Interviewer: The target is a bacterial aspartate/homoserine dehydrogenase NAD-binding domain-containing protein, with this sequence: MTEHNIAIVGLGRVGTVFLQRMLARREEGVNIVRVAQLSKTDGLKMAEEAGLPTGTIDDIVAEGSGVDVIFDLTGSPDVRQQLREKLAAAGNRHTVIAPESIARLMWTLMETGEDLPEVHAAGGY

The starting binder is a nanobody, numbered sequentially along its chain: QVQLVESGGGLVQAGDSLRLSCAASGLTSRDYVLGWFRQAPGREREFVASIDYDGDPVYGTDSVKGRFAISRDNAKNTMYLQMNSLKPEDTAVYYCAAWDEDKYPDVYGYWGQGTQVTVSS

Predicted complex (target, then binder):
């Protein structure tokens, strides 16, 4: 089974629902390396209860090529730019940033009749 | 409109303590998170700590955890950052911020003007 090492930035309502699904699929080759959230949301509590490493964007970047995909679920163009710049500065050509639109596409393909919450302003993704 | 005003910064020696305050006004609901960020010259802004209305904190790096304590007085609409065992690397401008917990504070948050903390050797 192929192992997919992921990180999640943003555990608001969107990121929380996404995290819950990824945790349910850990035995299917999903390894959550680290999550980043700036407040004690339900999603951050869920991550801590699951024993996941938490931290900041810098902590995720420091994982290096050990992260295959970073899901940026913040809806923030500035977070997206920060991630791009920090990965480039680290010389990391492996890690891919997946925006919320990709997470929503994945969700549509995995679920019937249920959507991720709409929380972020249109300017993000 | 939301207004955030920091106070309590200053010049201190390594090992000293300092308490920052952030007076918040204009917050229209209890769902806003309050937090502290800091920025040293030539460095990017760094998350220090946050606290929600219920008093649940999140701290940034392990180096500030255990030395800094965030608290909130909802009756006064004021947030505090107690900084103990200060080190020269804590020197920065400290910013108060407020944001919706479902969003990220950079483009979605309100920010104060900042207060300077300088820690000498």
């Amino acid at each position: 089974m192929t192992e997919h090492n992921i990180a999640i930035v943003g555990l608001g309502r969107v990121g929380t629902v996404f995290l819950q699904r990824m945790l349910a699929r850990r035995e299917e080759g999903v390894n959550i390396v680290r999550v980043a959230q700036l407040s004690k949301t339900d999603g951050l509590k869920m991550a801590e209860e699951a024993g996941l490493p938490t931290g900041t964007i810098d902590d995720i970047v420091a994982e290096g090529s050990g992260v295959d995909v970073i899901f940026d679920l913040t809806g923030s163009p500035d977070v997206r730019q920060q991630l791009r710049e920090k990965l480039a500065a680290a010389g990391n050509r492996h890690t891919v940033i997946a925006p919320e639109s990709i997470a929503r596409l994945m969700w549509t393909l995995m679920e019937t009749g249920e959507d991720l919450p709409e929380v972020h302003a249109a300017g993000g993704y | 409109q939301v207004q955030l005003v920091e106070s309590g910064g200053g010049l201190v020696q390594a090992g000293d303590s300092l308490r920052l305050s952030c007076a918040a006004s204009g917050l229209t609901s209890r769902d806003y998170v309050l937090g502290w960020f800091r920025q040293a010259p030539g460095r990017e802004r760094e998350f220090v700590a946050s606290i929600d209305y219920d008093g649940d904190p999140v701290y940034g790096t392990d180096s500030v955890k255990g030395r800094f304590a965030i608290s909130r007085d909802n009756a006064k609409n004021t947030m505090y950052l107690q900084m103990n065992s200060l080190k020269p690397e804590d020197t920065a401008v400290y910013y108060c911020a407020a944001w919706d917990e479902d969003k990220y504070p950079d483009v979605y948050g309100y920010w104060g003007q900042g207060t300077q903390v300088t820690v000498s050797s």

How does it sit?

Designer: Nothing here is measured in a lab: the structures are computed, and each outcome reflects a prediction of interface quality. The nanobody gathers around the target's loop residue Leu38, using framework Phe37 and Phe47, Ser50 and Val58 of CDR2, and Trp99, Tyr104 and Pro105 of CDR3. Its Asp102 forms a salt bridge with the target's Arg13, while its Asp106 lies near the target's helical Asp78.

Interviewer: Tell me whether D106K, in CDR3, improves affinity.

Designer: No, predicted affinity drops. Asp106 hydrogen-bonds to the target's Ser76 but faces a like charge in Asp78. Lysine turns that repulsion into a salt bridge and gives up the Ser76 bond. Apparently, matching the charge is not enough here, so the starting design remains the parent sequence.

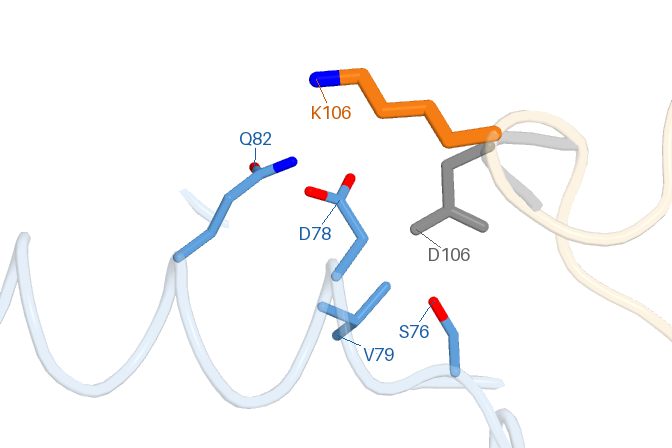
D106K beside the target's Ser76 and Asp78, with the old side chain gray, the new one orange and target residues blue. The close-ups each come from a single predicted structure, whose polar contacts are dashed; the description keeps to bonds found in a majority of the models.

Interviewer: Does D106P reduce affinity?

Designer: No, predicted affinity seems steady. Proline removes both the repulsion and the Ser76 bond, and only grazes the target's Asp78 and Gln82. Meanwhile, the backbone of the binder's Glu101 gains a hydrogen bond to the target's Gln37. Gains and losses may cancel, and the swap is not kept.

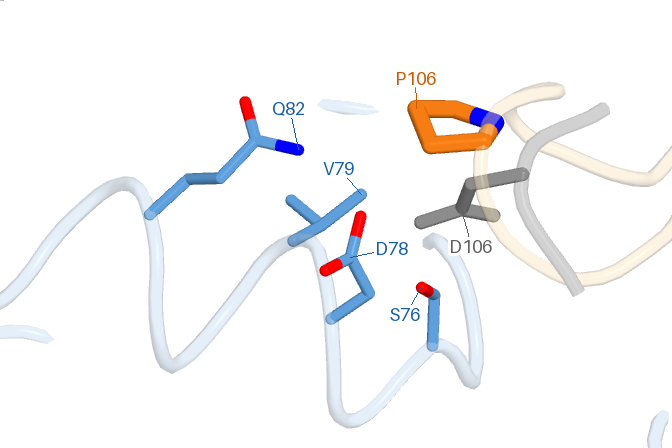
D106P with the target's Ser76, Asp78, Val79 and Gln82.

Interviewer: Does D52E/P105G render the binder less effective?

Designer: Yes, it is predicted to be far less effective. In the parent sequence, Asp52 of CDR2 just brushes the target's Lys40, and Pro105 rests against Leu38. The variant cannot be placed reliably on the target, so there are no new contacts to read. Glycine might loosen CDR3, but this pair cannot tell us which swap is responsible. Both are dropped.

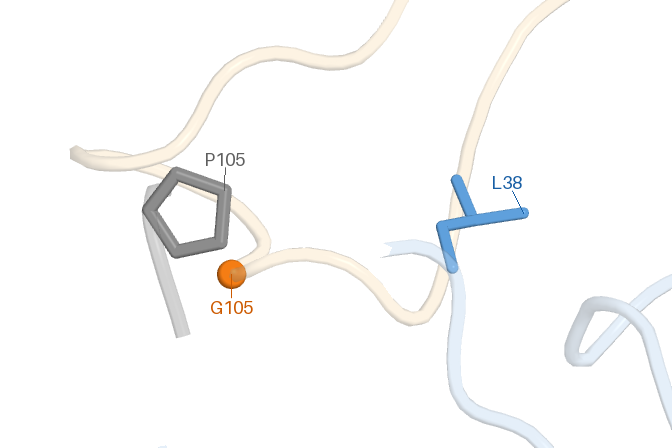
P105G with the target's Leu38.

Interviewer: Can D106S improve affinity?

Designer: Yes, predicted affinity improves. Serine loses the Ser76 bond but stays against the target's Asp78, without aspartate's negative charge. The binder's Tyr108 loses a hydrogen bond to the target's Gly75 backbone, while its Glu101, Asp102 and Tyr104 gain contacts with Gln37, Gly12 and Val9, respectively. I infer that a small, neutral side chain helps the loop settle. D106S joins the parent sequence.

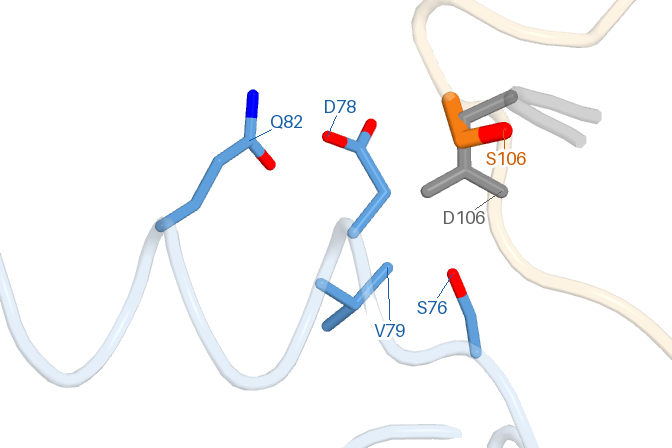
D106S with the target's Ser76, Asp78, Val79 and Gln82.

Interviewer: Does S106N lower affinity?

Designer: Yes, computed affinity seems to decrease. Asparagine restores the hydrogen bond to the target's Ser76 but leaves Asp78, and the binder's new contacts with Gln37 and Gly12 disappear. It is neutral like serine, so its extra bulk may be the trouble. Ser106 stays.

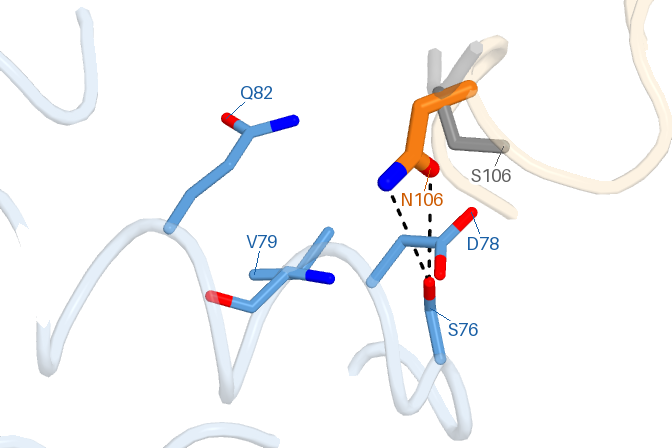
S106N with the target's Ser76, Asp78, Val79 and Gln82.

Interviewer: Does V107R, next along CDR3, make the binder less effective?

Designer: No, it is predicted to be more effective. Valine has no lasting contact with the target. Arginine lies along the target's helix, touching Gln82 and forming salt bridges with Asp78 and Glu85, while its backbone also hydrogen-bonds to Asp78. A long, positive side chain appears well suited to this acidic surface. V107R is carried forward.

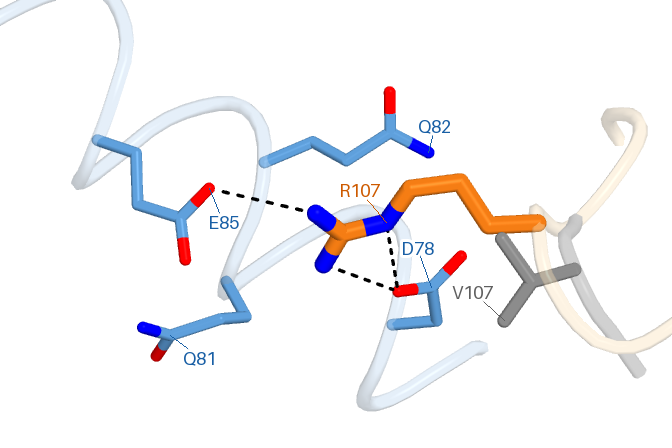
V107R with the target's Asp78, Gln81, Gln82 and Glu85.

Interviewer: Tell me whether S106K/R107M raises affinity.

Designer: No, predicted affinity drops sharply. In the parent sequence, Ser106 now hydrogen-bonds to the target's Asp78, and Arg107 bridges Asp78 and Glu85. Lysine and methionine only skim that helix, and the binder's Tyr104 loses its hydrogen bond to the target's Ile57 backbone. Moving the positive charge back a position does not seem to replace arginine, though I cannot divide the loss between the swaps. Neither is kept.

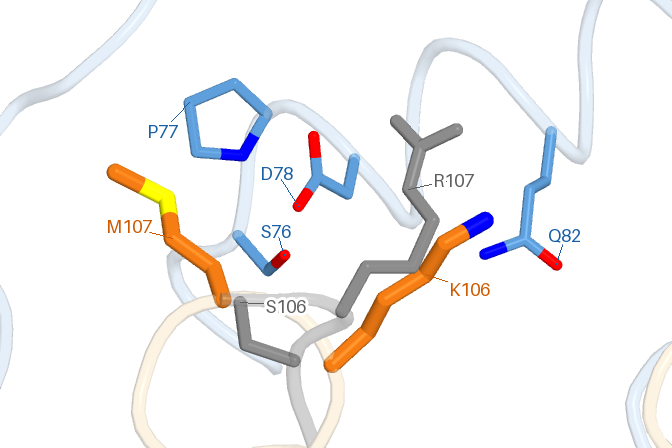
S106K/R107M near the target's Ser76, Asp78 and Gln82, with the old binder laid onto the new pose.

Interviewer: Does D102N/K103D, also in CDR3, reduce affinity?

Designer: No, predicted affinity seems to increase. Asn102 gives up aspartate's salt bridge with the target's Arg13 but still touches Gly12. Lys103 makes only glancing contact with the target's Gln37 and Thr74, whereas Asp103 hydrogen-bonds to Gln37 through its backbone. That suggests a better-seated loop, although neither swap can take the credit alone. Both enter the parent sequence.

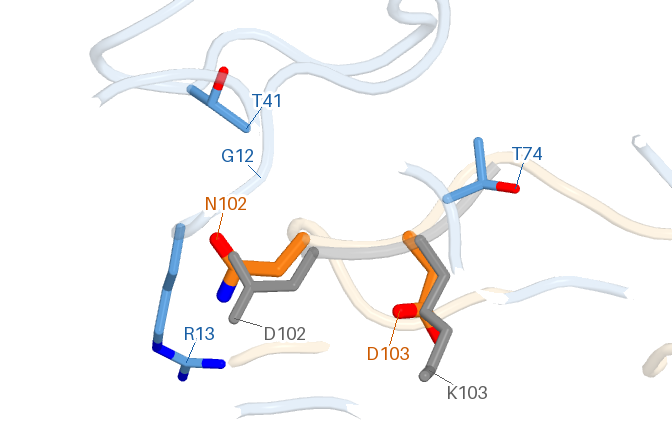
D102N/K103D with the target's Gly12, Arg13, Thr41 and Thr74.

Interviewer: Does P105L leave the binder less effective?

Designer: Yes, far less effective in the prediction. Proline sits snugly against the target's Leu38, while leucine, though larger and hydrophobic, hardly reaches Leu38 or Val79. The binder's Asp103 also loses its bond to Gln37. Proline's ring restricts the backbone, so it probably supplies shape as well as a nonpolar surface. Pro105 stays.

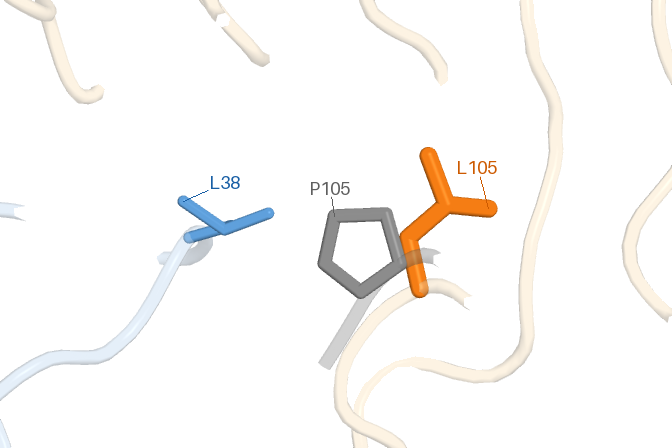
P105L with the target's Leu38.

Interviewer: Does E101K, earlier in CDR3, improve affinity?

Designer: No, predicted affinity is steady. Glu101 hydrogen-bonds through its backbone to the target's Gln37 and Ser39. Lysine preserves those bonds, adds one to the target's Lys40 backbone and touches Thr41. Since reversing the charge changes so little, the backbone probably does the useful work. The parent sequence keeps glutamate.

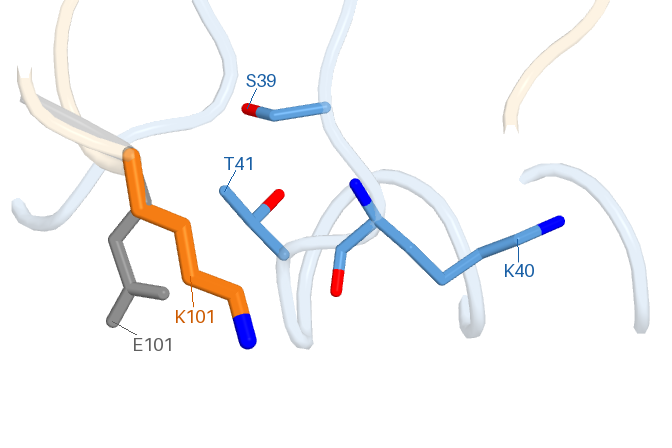
E101K with the target's Ser39, Lys40 and Thr41.

Interviewer: Over in CDR2, does D56E reduce affinity?

Designer: No, computed affinity seems unchanged. Both side chains lie against the target's Lys40, and the longer glutamate also forms a salt bridge with Lys45. The contacts don't explain why that brings no gain, and Asp56 stays.

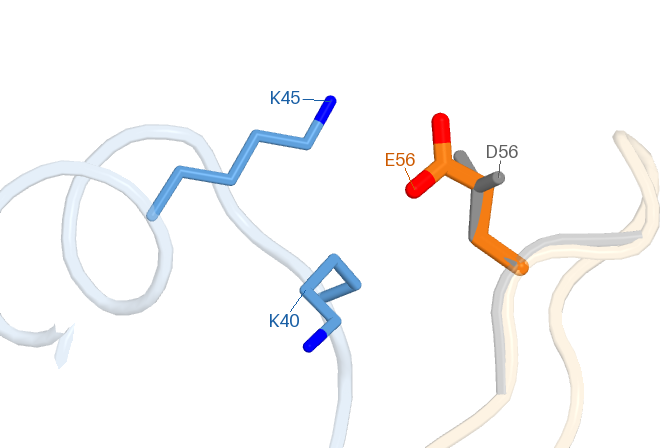
D56E with the target's Lys40 and Lys45.

Interviewer: Does S106K/Y108D render the binder less effective?

Designer: Yes, it is expected to be less effective. Ser106 hydrogen-bonds to the target's Asp78, and Tyr108 leans on the same residue. Lysine scarcely touches it, and Asp108 brings a like charge alongside. The binder's Asp103 loses its Gln37 bond too. Either swap could contribute, and both are set aside.

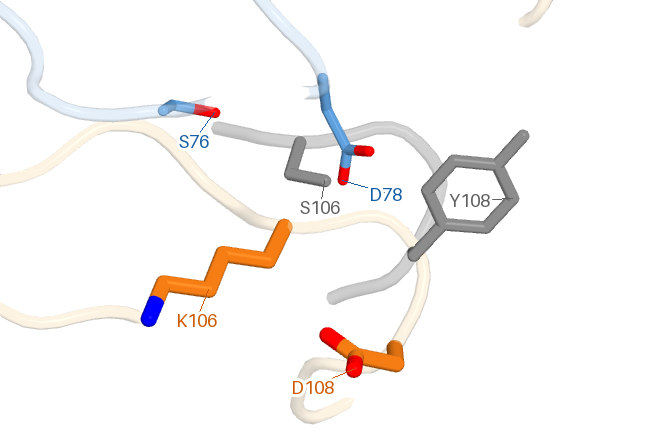
S106K/Y108D with the target's Ser76 and Asp78.

Interviewer: Tell me whether P105G on its own improves affinity.

Designer: No, predicted affinity falls steeply. Without proline's ring, little contact with the target's Leu38 remains. The effect spreads along CDR3: Glu101 and Arg107 lose backbone bonds to the target's Gln37 and Asp78, and Asn102 leaves Gly12. With both leucine and glycine faring badly, I infer that proline organizes the loop. It stays in the parent sequence.

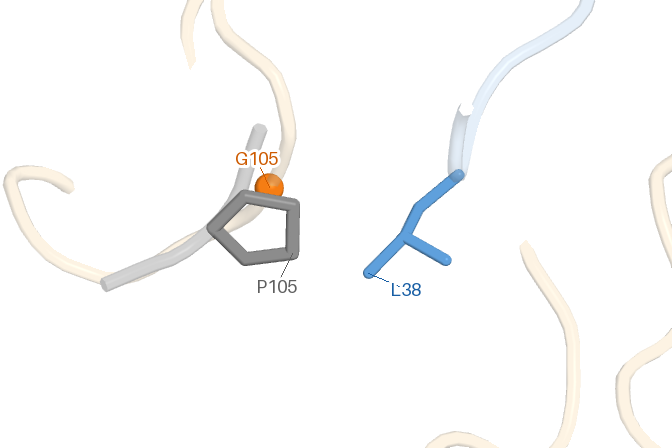
P105G with the target's Leu38.

Interviewer: Does E101H lower affinity?

Designer: No, predicted affinity seems level. Histidine retains the backbone bonds to the target's Gln37 and Ser39 and adds contact with Thr41. As with lysine, the side chain seems to matter little while those bonds hold. The swap is not adopted.

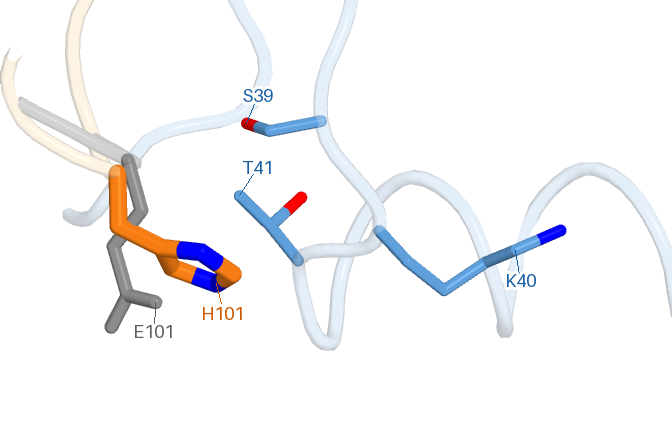
E101H with the target's Ser39, Lys40 and Thr41.

Interviewer: Does N102D/R107D make the binder less effective?

Designer: Yes, much less effective, by prediction. Asp102 regains the salt bridge with the target's Arg13 and reaches Val119 and His120. Asp107, however, loses arginine's bridges to the target's Asp78 and Glu85, making only a backbone bond to Gln82. The binder's Glu101 and Asp103 also lose bonds to Ser39 and Gln37, respectively. I suspect the acid facing an acidic helix, since earlier parent sequences tolerate Asp102, but the swaps are not separated here. Neither is kept.

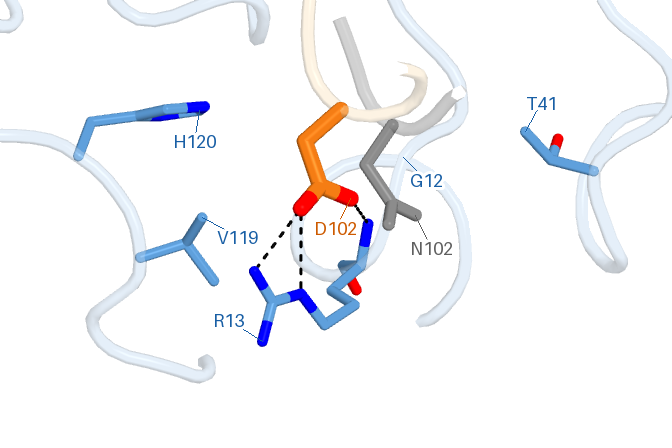
N102D with the target's Gly12, Arg13, Thr41, Val119 and His120.

Interviewer: Which design comes out best overall?

Designer: The one carrying D102N/K103D/D106S/V107R, which has a confidently modelled interface and is predicted to be far better than the start. Its sequence is: QVQLVESGGGLVQAGDSLRLSCAASGLTSRDYVLGWFRQAPGREREFVASIDYDGDPVYGTDSVKGRFAISRDNAKNTMYLQMNSLKPEDTAVYYCAAWDENDYPSRYGYWGQGTQVTVSS

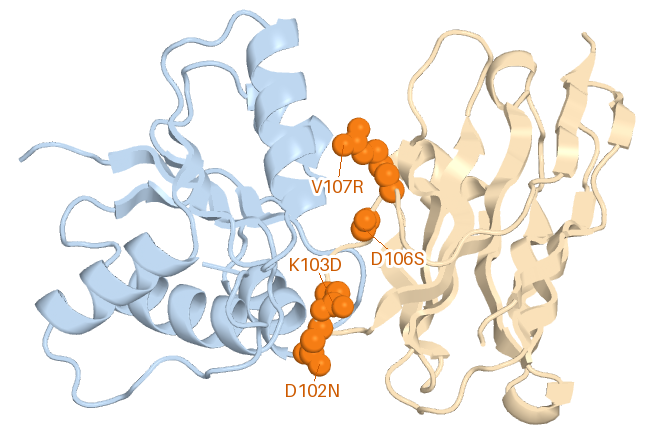
The whole final complex, with the target pale blue, the binder pale orange and side chains that differ from the start as orange spheres.

Interviewer: What does this target want from a binder?

Designer: The best prediction surrounds the target's Leu38 with nonpolar side chains: the binder's Phe37, Phe47, Val58, Trp99, Tyr104 and Pro105. Tyr104 also reaches the target's Ile57, Thr74 and Val79. Of that group only Pro105 is varied, and proline is strongly favored over leucine or glycine.

Facing the target's Asp78 and Glu85, the predictions favor a small, neutral serine at binder position 106 and a long, positive arginine at 107, with Tyr108 alongside. Asn102 and Asp103 are favored as a pair, while position 101 accepts varied side chains with its backbone bonds to the target's Gln37 and Ser39 intact.

They argue against lysine or asparagine at binder position 106 and, less directly, against acids at 107 or 108. An added salt bridge alone is no assurance of better predicted affinity; the favored designs pair charges while keeping CDR3 seated around the target's Leu38.